A nanobody against a hydrolase from Acidobacteriota

How do you grip a mostly helical patch that mixes charged and greasy side chains? On this hydrolase from Acidobacteriota, acids and arginines sit beside leucine and alanine, so a binder has to cover nonpolar surface without stranding a charge. All structures and outcomes here are computed by structure prediction, and none is measured.

Target: MASKDNNSRRTIAVDFDGVIADYDGYKGVGVLGAPRGDVRDALALLRAEGWKIVIHTTRGHEEVGEYLRSNLIPHDEINSNSDYRTQGPKPVADVYWDDRAVCYSGDARSDIDRIRAFRTWSGRE

Starting nanobody: QVQLVESGGGLVQAGGSLRLACIASGRLSSNYAVAWFRQAPGKEREFVAAIFFGTGGEYYGESVKGRFTISRDNAKNTVYLQMNRLKPEDTAVYFCAALDVYVPITSRRRGYLFWGQGTQVTVSS

Computed backbone of the complex, before any changes:
């Protein structure tokens, strides 16, 4: 974790499409999936536990911000974490919640197999 | 303003049961959740259970799953926590909290959580 001054607050970085909103592929600007109620519930609980919630998305900030507000989705920042000064664009977080991710297992050889076999929304079920 | 009062705490032997109640002074709309947290001396506050009024979702901390049950009585503005098969490790002050799902973008610690005073649960071995 990059420079962090205290231990009082953990941060989760949450992907928008495929986590907060239903997603089965890009369908154009302004076409956003339905919100997932269980994800909204989980974010509300994490915030009650003191987590900072950063939305991590490739979509425009105004579009996502409007969606989050109108669908009552807890969040603190979009694509940034102002608790840290970093030189790169990736927001610092303790956990990244994403439907397209492989956690490093400590063994890159086995992870490569998981990466190669990974199926996105277009290839699932 | 919503005020919360916990009751039902006390001393119980290991293996026993207690039922906590969280009584709200004002009506809680479908935009709320009620959660139970606990804090043992020298430890961080721990999530125990929550019920979301809008989705109907019930969520449990891993250490209590299968032993504790959260429920709601709308007529009495009360949320209950049934605690079965209690262990000495369950000893803590238990707090209820009301979570307002309508949360402003900037309000991490303001306006979305309302806490009760807490009730002591002591489980003797």
């Amino acid at each position: 974790m990059a420079s962090k001054d205290n231990n009082s607050r953990r941060t989760i970085a949450v992907d928008f499409d495929g986590v907060i909103a239903d997603y089965d592929g890009y369908k154009g600007v302004g076409v956003l999936g339905a919100p997932r109620g269980d994800v909204r519930d989980a974010l509300a609980l994490l915030r009650a536990e003191g987590w900072k919630i950063v939305i991590h998305t490739t979509r425009g900030h105004e579009e996502v911000g409007e969606y989050l507000r109108s669908n009552l989705i807890p969040h603190d920042e979009i694509n940034s974490n102002s608790d840290y000064r970093t030189q790169g664009p990736k927001p610092v977080a303790d956990v990244y919640w994403d439907d397209r991710a492989v956690c490093y297992s400590g063994d890159a050889r086995s992870d490569i197999d998981r990466i190669r076999a990974f199926r996105t929304w277009s290839g699932r079920e | 303003q919503v005020q919360l009062v916990e009751s039902g705490g006390g001393l119980v032997q290991a293996g026993g049961s207690l039922r906590l109640a969280c009584i709200a002074s004002g009506r809680l709309s479908s935009n709320y959740a009620v959660a139970w947290f606990r804090q043992a001396p020298g430890k961080e506050r721990e999530f125990v259970a929550a019920i979301f009024f809008g989705t109907g979702g019930e969520y449990y901390g891993e250490s209590v799953k299968g032993r504790f049950t959260i429920s709601r009585d709308n007529a009495k503005n009360t949320v209950y926590l049934q605690m079965n098969r209690l262990k000495p490790e369950d000893t803590a002050v238990y707090f209820c909290a009301a979570l307002d799902v309508y949360v402003p973008i900037t309000s991490r610690r303001r306006g979305y959580l309302f806490w009760g005073q807490g009730t002591q649960v002591t489980v003797s071995s």

Numbering is sequential along each chain, with no antibody scheme. Initially the binder's CDR2 loop covers target Asp41 and Leu45, while CDR3 reaches Arg47, Ala48 and Leu72. Substitutions are always in the binder, and each step is compared with the running best.

Step 1. Gly57 to Asn replaces a CDR2 residue that only grazes target Asp41. For predicted binding, this is inconsequential. Asn57 hydrogen bonds to Asp41, but binder Thr55 loses its own bond there, so the two may simply cancel. The start remains the running best.

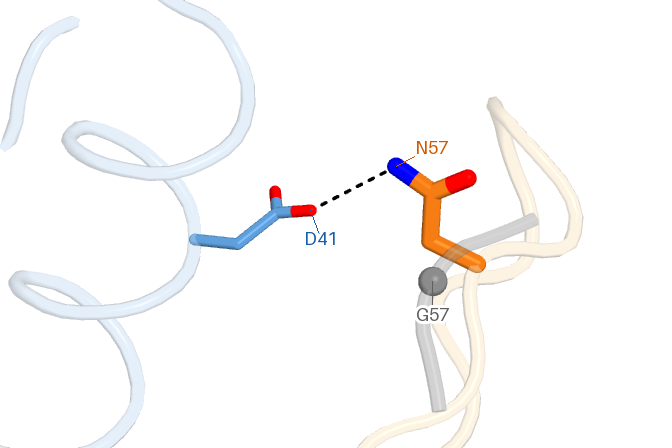
Gly57 to Asn beside target Asp41, with the old residue gray, the new one orange and the target's residues blue. These views use one predicted model apiece and draw its polar contacts as dashes; a bond that most other predictions lack is treated as absent in the text.

Step 2. Arg108 to Lys alters a CDR3 residue resting on target Asp76. The prediction is a neutral change, and it is not kept. Lys108 finds no lasting partner, and binder Tyr112 loses its bond to the target's Arg47 backbone, suggesting that neither contact matters much.

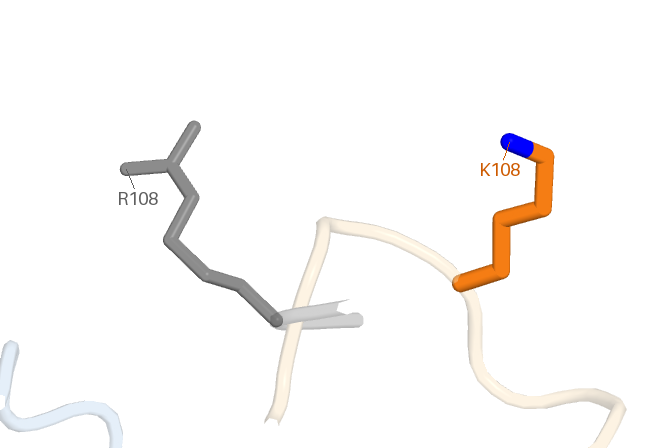
Arg108 to Lys, with no target residue near enough to draw.

Step 3. Val101 to Asp puts an acid where CDR3 brushes target Arg40 and Leu72. This binder is expected to attach less firmly and is dropped. Asp101 forms a salt bridge with Arg40 but also sits near target Asp41, and binder Tyr112 leaves Arg47. Repulsion between the acids may outweigh the new bridge.

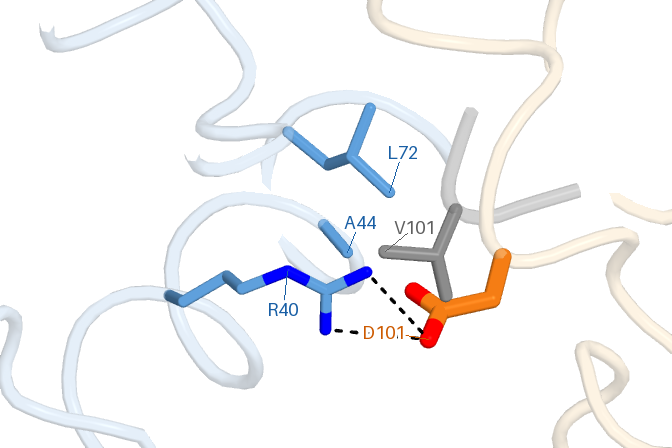
Val101 to Asp, with target Arg40, Ala44 and Leu72.

Step 4. Tyr59 to Asp comes with Ser107 to Phe. Tyr59, in CDR2, hydrogen bonds to target Asp41 and lies against it and Leu45, while Ser107, in CDR3, has no regular partner. For predicted binding, the pair is very harmful and is discarded. No reliable pose emerges. Trading a ring for an acid near Asp41 is a plausible cause, but Phe107 could contribute.

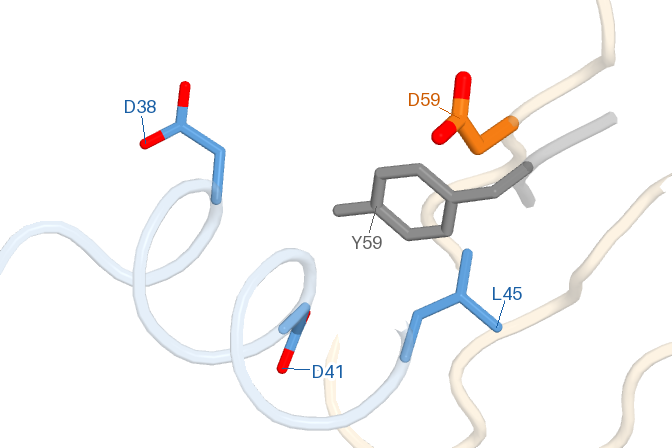
Tyr59 to Asp, with target Asp38, Asp41 and Leu45.

Step 5. Ser107 to Arg changes that unengaged position alone. The modelled result is neutral, so the running best stands. Arg107 also makes no consistent contact, which probably explains the indifference, and the Tyr112 bond to target Arg47 again disappears at no evident cost.

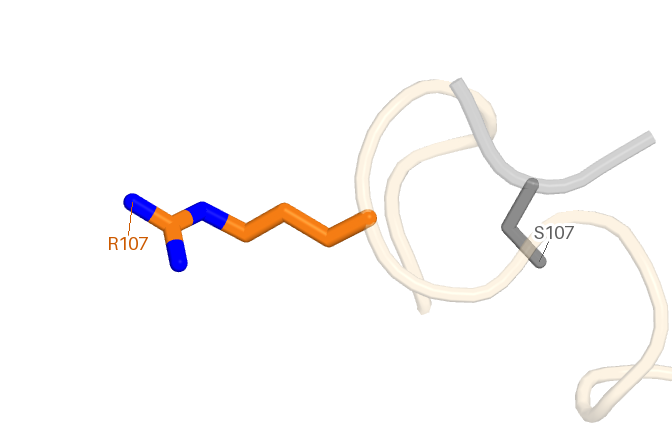
Ser107 to Arg, with no target residue within drawing range.

Step 6. Phe52 to Arg and Tyr59 to Arg replace two CDR2 rings covering target Asp41 and Leu45, with Phe52 also touching Ala44. The binder is predicted to attach far less firmly, and both are rejected. The complex has no dependable pose. Arginine might seem a natural partner for Asp41, but it probably covers the neighboring leucine poorly.

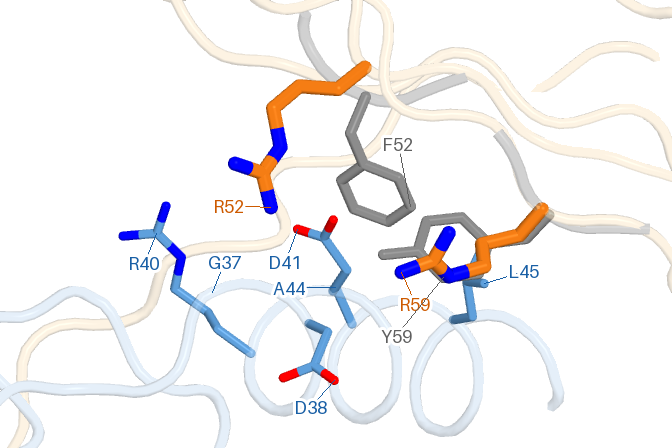
Tyr59 to Arg and Phe52 to Arg, with target residues including Asp41, Ala44 and Leu45.

Step 7. Pro104 to Glu and Ser107 to Glu change two CDR3 residues with no stable hold on the target. For predicted binding, the pair is beneficial and becomes the running best. The pose shifts: Glu104 makes a salt bridge and a backbone hydrogen bond with target Arg47 and lies against Ala48, while binder Ile105 settles onto Leu72 and Pro74. Removing proline frees a backbone NH and may let the loop refit. Glu107 stays unengaged, so Glu104 is the likelier contributor, though it is never tested alone.

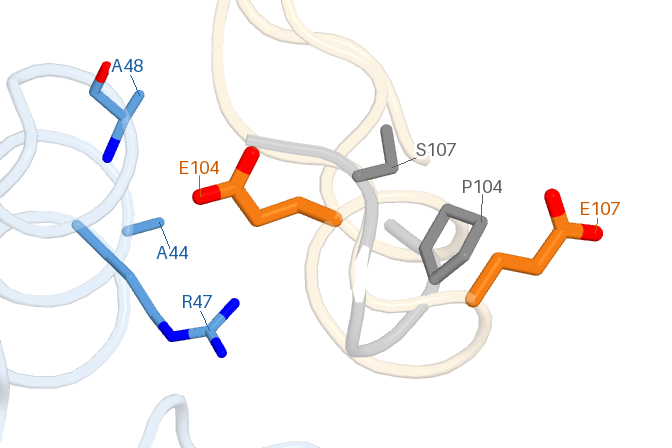
Pro104 to Glu and Ser107 to Glu, with target Ala44, Arg47 and Ala48.

Step 8. Thr106 to Ser removes a methyl group from a CDR3 residue just skimming target Leu72. The computed outcome is a setback, so Thr106 stays. Ser106 loses touch, the pose moves, and neighboring Ile105 comes off Leu72 and Pro74. Threonine's branched side chain may help hold this loop in shape.

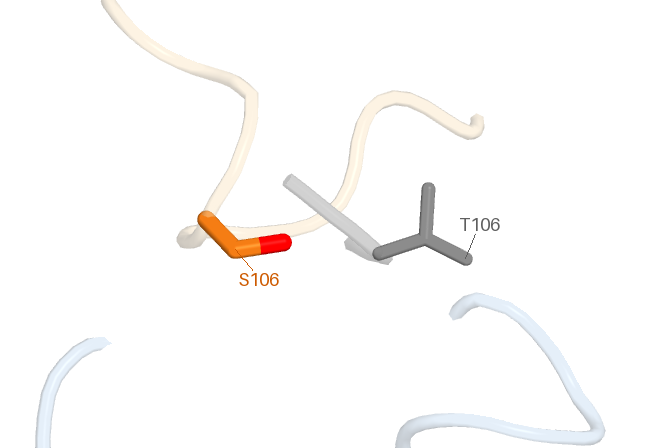
Thr106 to Ser, with no target residue close enough to show.

Step 9. Tyr59 to Asn is paired with Leu99 to Gln. Tyr59 contacts target Asp41 and Leu45, and Leu99, in CDR3, sits on Ala48. Attachment is expected to be much less firm, and neither is kept. In a different pose, Asn59 touches Leu45 and bonds to Glu49, while Gln99 bonds to the Arg47 backbone. These polar contacts apparently cannot replace the hydrophobic cover, though the blame cannot be divided.

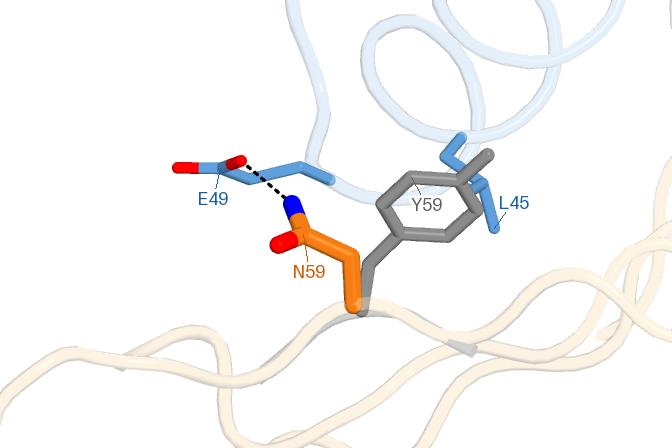
Tyr59 to Asn, with target Leu45 and Glu49.

Step 10. Gly57 to Asn returns, now alongside Glu104 and Glu107, with the glycine still only grazing target Asp41. For predicted binding it is beneficial, giving a new running best. Asn57 bonds to Asp41 and rests on Asp38, and this time binder Thr55 keeps its bond. Binder Tyr59 trades its Asp41 bond for one to the Asp38 backbone and reaches Ala42. The contrast with step 1 suggests that the shifted pose lets these three side chains cooperate.

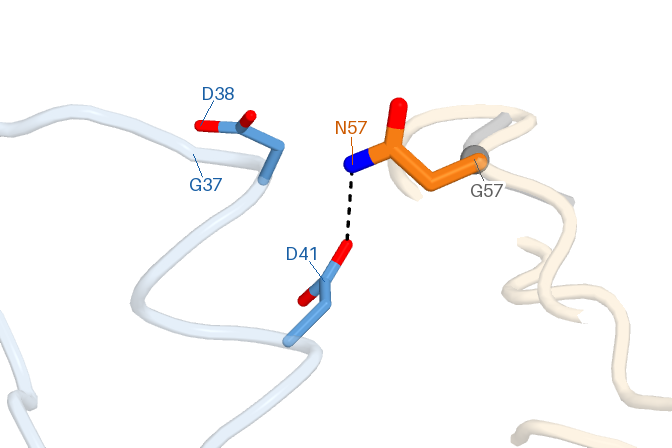
Gly57 to Asn, with target Gly37, Asp38 and Asp41.

Step 11. Phe52 to Tyr and Val101 to Leu enlarge two residues, the first lying on target Asp41 and Leu45, the second at the edge of Arg40 and Ala44. The prediction is a large setback, and both are dropped. Tyr52 adds a bond to the Asp41 backbone and Leu101 meets Ala44, but binder Glu104 loses Ala48 and Ile105 loses its backbone bond to Arg47. Extra bulk at either position may unseat CDR3.

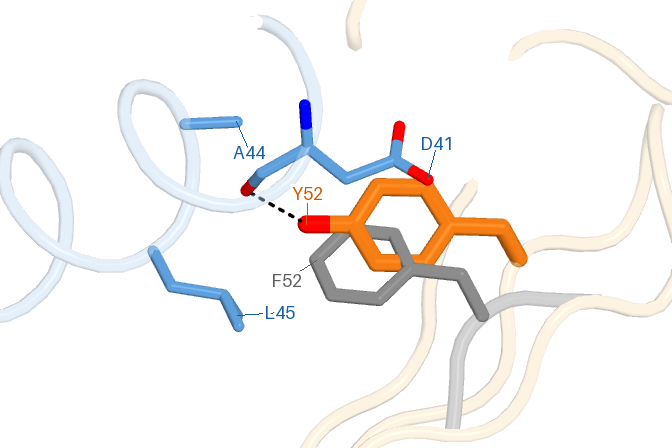
Phe52 to Tyr, with target Asp41, Ala44 and Leu45.

Step 12. Arg109 to Gly removes a CDR3 side chain that bonds to the target's Gly50 backbone while sitting near the like-charged Arg9. The binder is modelled to attach far less firmly, so Arg109 stays. Gly109 makes no lasting contact. Losing the bond, perhaps with some loosening of the loop, seems to cost more than relieving the repulsion gains.

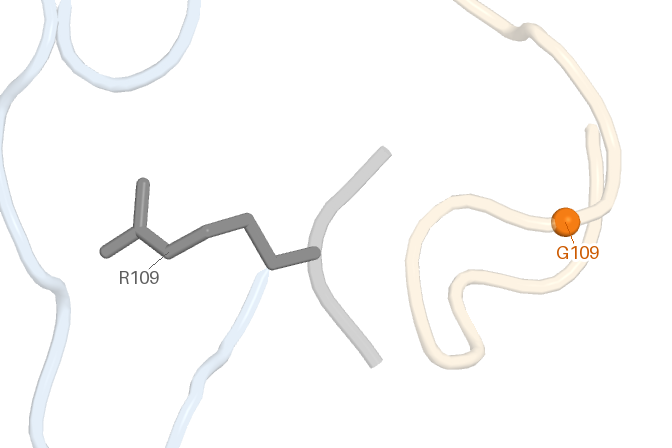
Arg109 to Gly, with no target residue near enough to appear.

Step 13. Asn57 to Leu replaces the amide that touches target Asp38 and bonds to Asp41. For predicted binding, this is harmful and is not adopted. Leu57 still touches Asp38 but cannot donate a side-chain hydrogen bond, so filling space here is probably not enough.

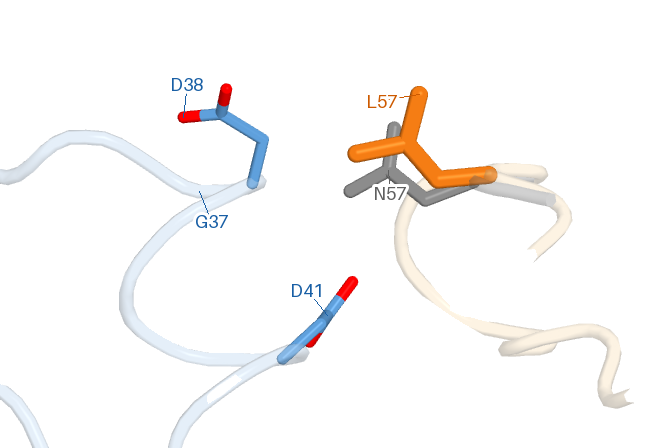
Asn57 to Leu, with target Gly37, Asp38 and Asp41.

Step 14. Phe52 to His and Tyr59 to Trp exchange both rings over target Asp41 and Leu45, where Tyr59 also contacts Asp38 and Ala42. The computed result is a major setback, and the pair is discarded. With no trustworthy pose, contacts cannot explain it, but aromatic character alone appears insufficient.

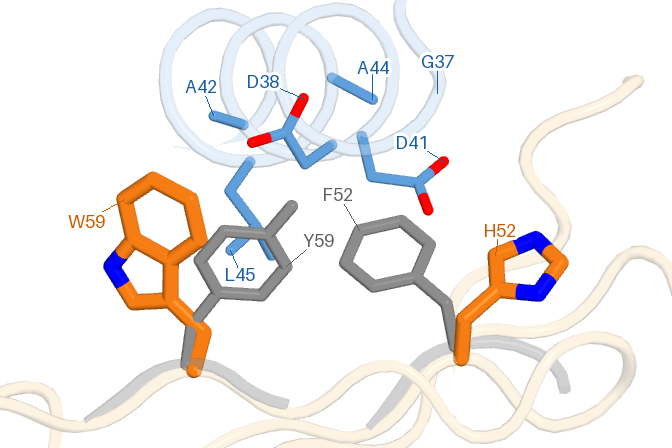
Tyr59 to Trp and Phe52 to His, with target residues including Asp38, Asp41 and Leu45.

Step 15. Ile105 to Pro changes the residue that lies on target Leu72 and Pro74 and bonds through its backbone to Arg47. Predicted attachment is much less firm, so Ile105 stays. The pose shifts, Pro105 touches His75 instead, and binder Glu104 also loses its backbone bond to Arg47. Proline lacks an NH and restricts the backbone, which probably spoils the loop's fit.

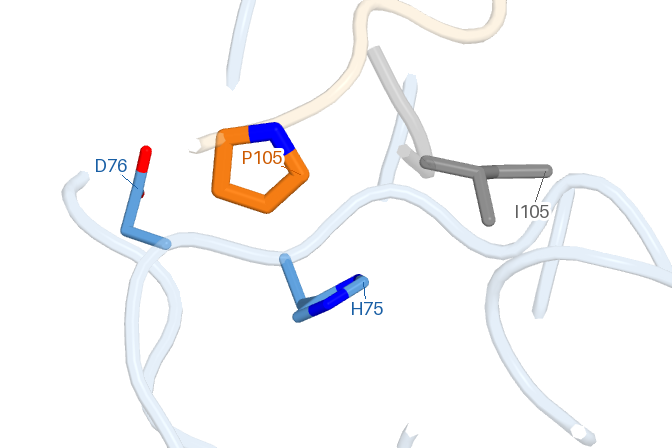
Ile105 to Pro, with target His75 and Asp76.

Step 16. Thr55 to His comes with Arg109 to Thr, changing residues that bond to target Asp41 and the Gly50 backbone, respectively. For predicted binding, the pair is very harmful and is rejected. His55 keeps the Asp41 bond, but Thr109 is unengaged and binder Tyr59 leaves Asp38 and Ala42. Step 12 makes the missing arginine the main suspect, without clearing His55.

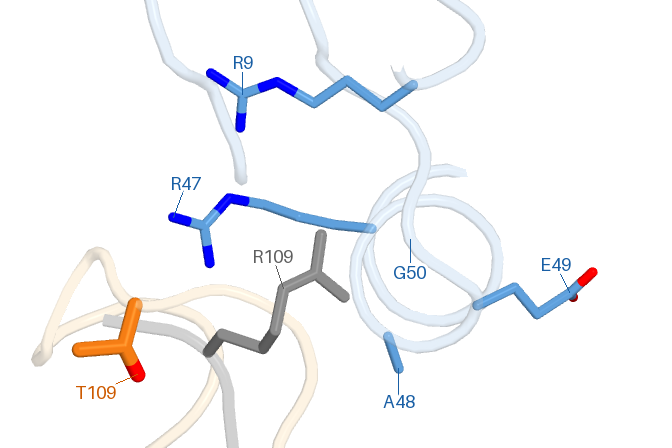
Arg109 to Thr, with target Arg9, Arg47, Ala48, Glu49 and Gly50.

The best design overall comes from step 10 and carries Gly57 to Asn, Pro104 to Glu and Ser107 to Glu. It is predicted to bind far better than the start, with a confidently modelled interface.

Final nanobody: QVQLVESGGGLVQAGGSLRLACIASGRLSSNYAVAWFRQAPGKEREFVAAIFFGTGNEYYGESVKGRFTISRDNAKNTVYLQMNRLKPEDTAVYFCAALDVYVEITERRRGYLFWGQGTQVTVSS

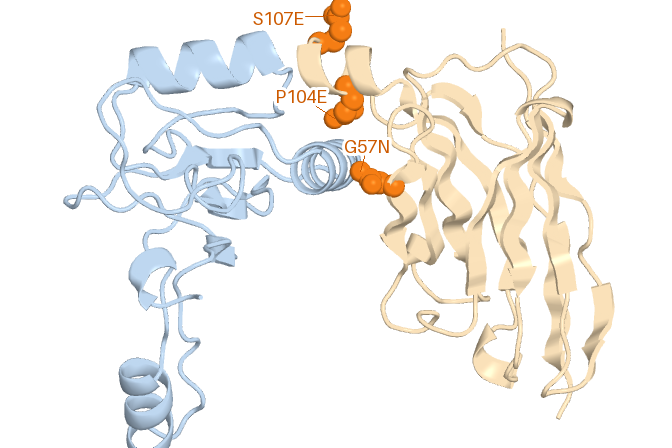
The final complex, with the target pale blue, the binder pale orange and the substituted side chains as orange spheres.

So what does this target want? Around its Asp38, Asp41 and Leu45, the predictions favor neutral hydrogen-bond donors (binder Thr55 and Asn57) beside two rings (Phe52 and Tyr59), although those rings were only ever changed in double substitutions. At target Arg47 and Ala48, they favor a CDR3 that bonds through its backbone at 104 and 105, with glutamate at 104 and Leu99 covering the alanine. Binder Tyr102 and Ile105 supply nonpolar contact with target Leu72, apparently supported by Thr106, and a long donor, Arg109, reaches target Gly50.

The predictions argue against an acid at binder position 101, leucine at 57, proline at 105, a short side chain at 109, and charged replacements for the rings. Positions 107 and 108 look more forgiving on the limited evidence. A new contact seems to help only when the existing grip of both loops survives it.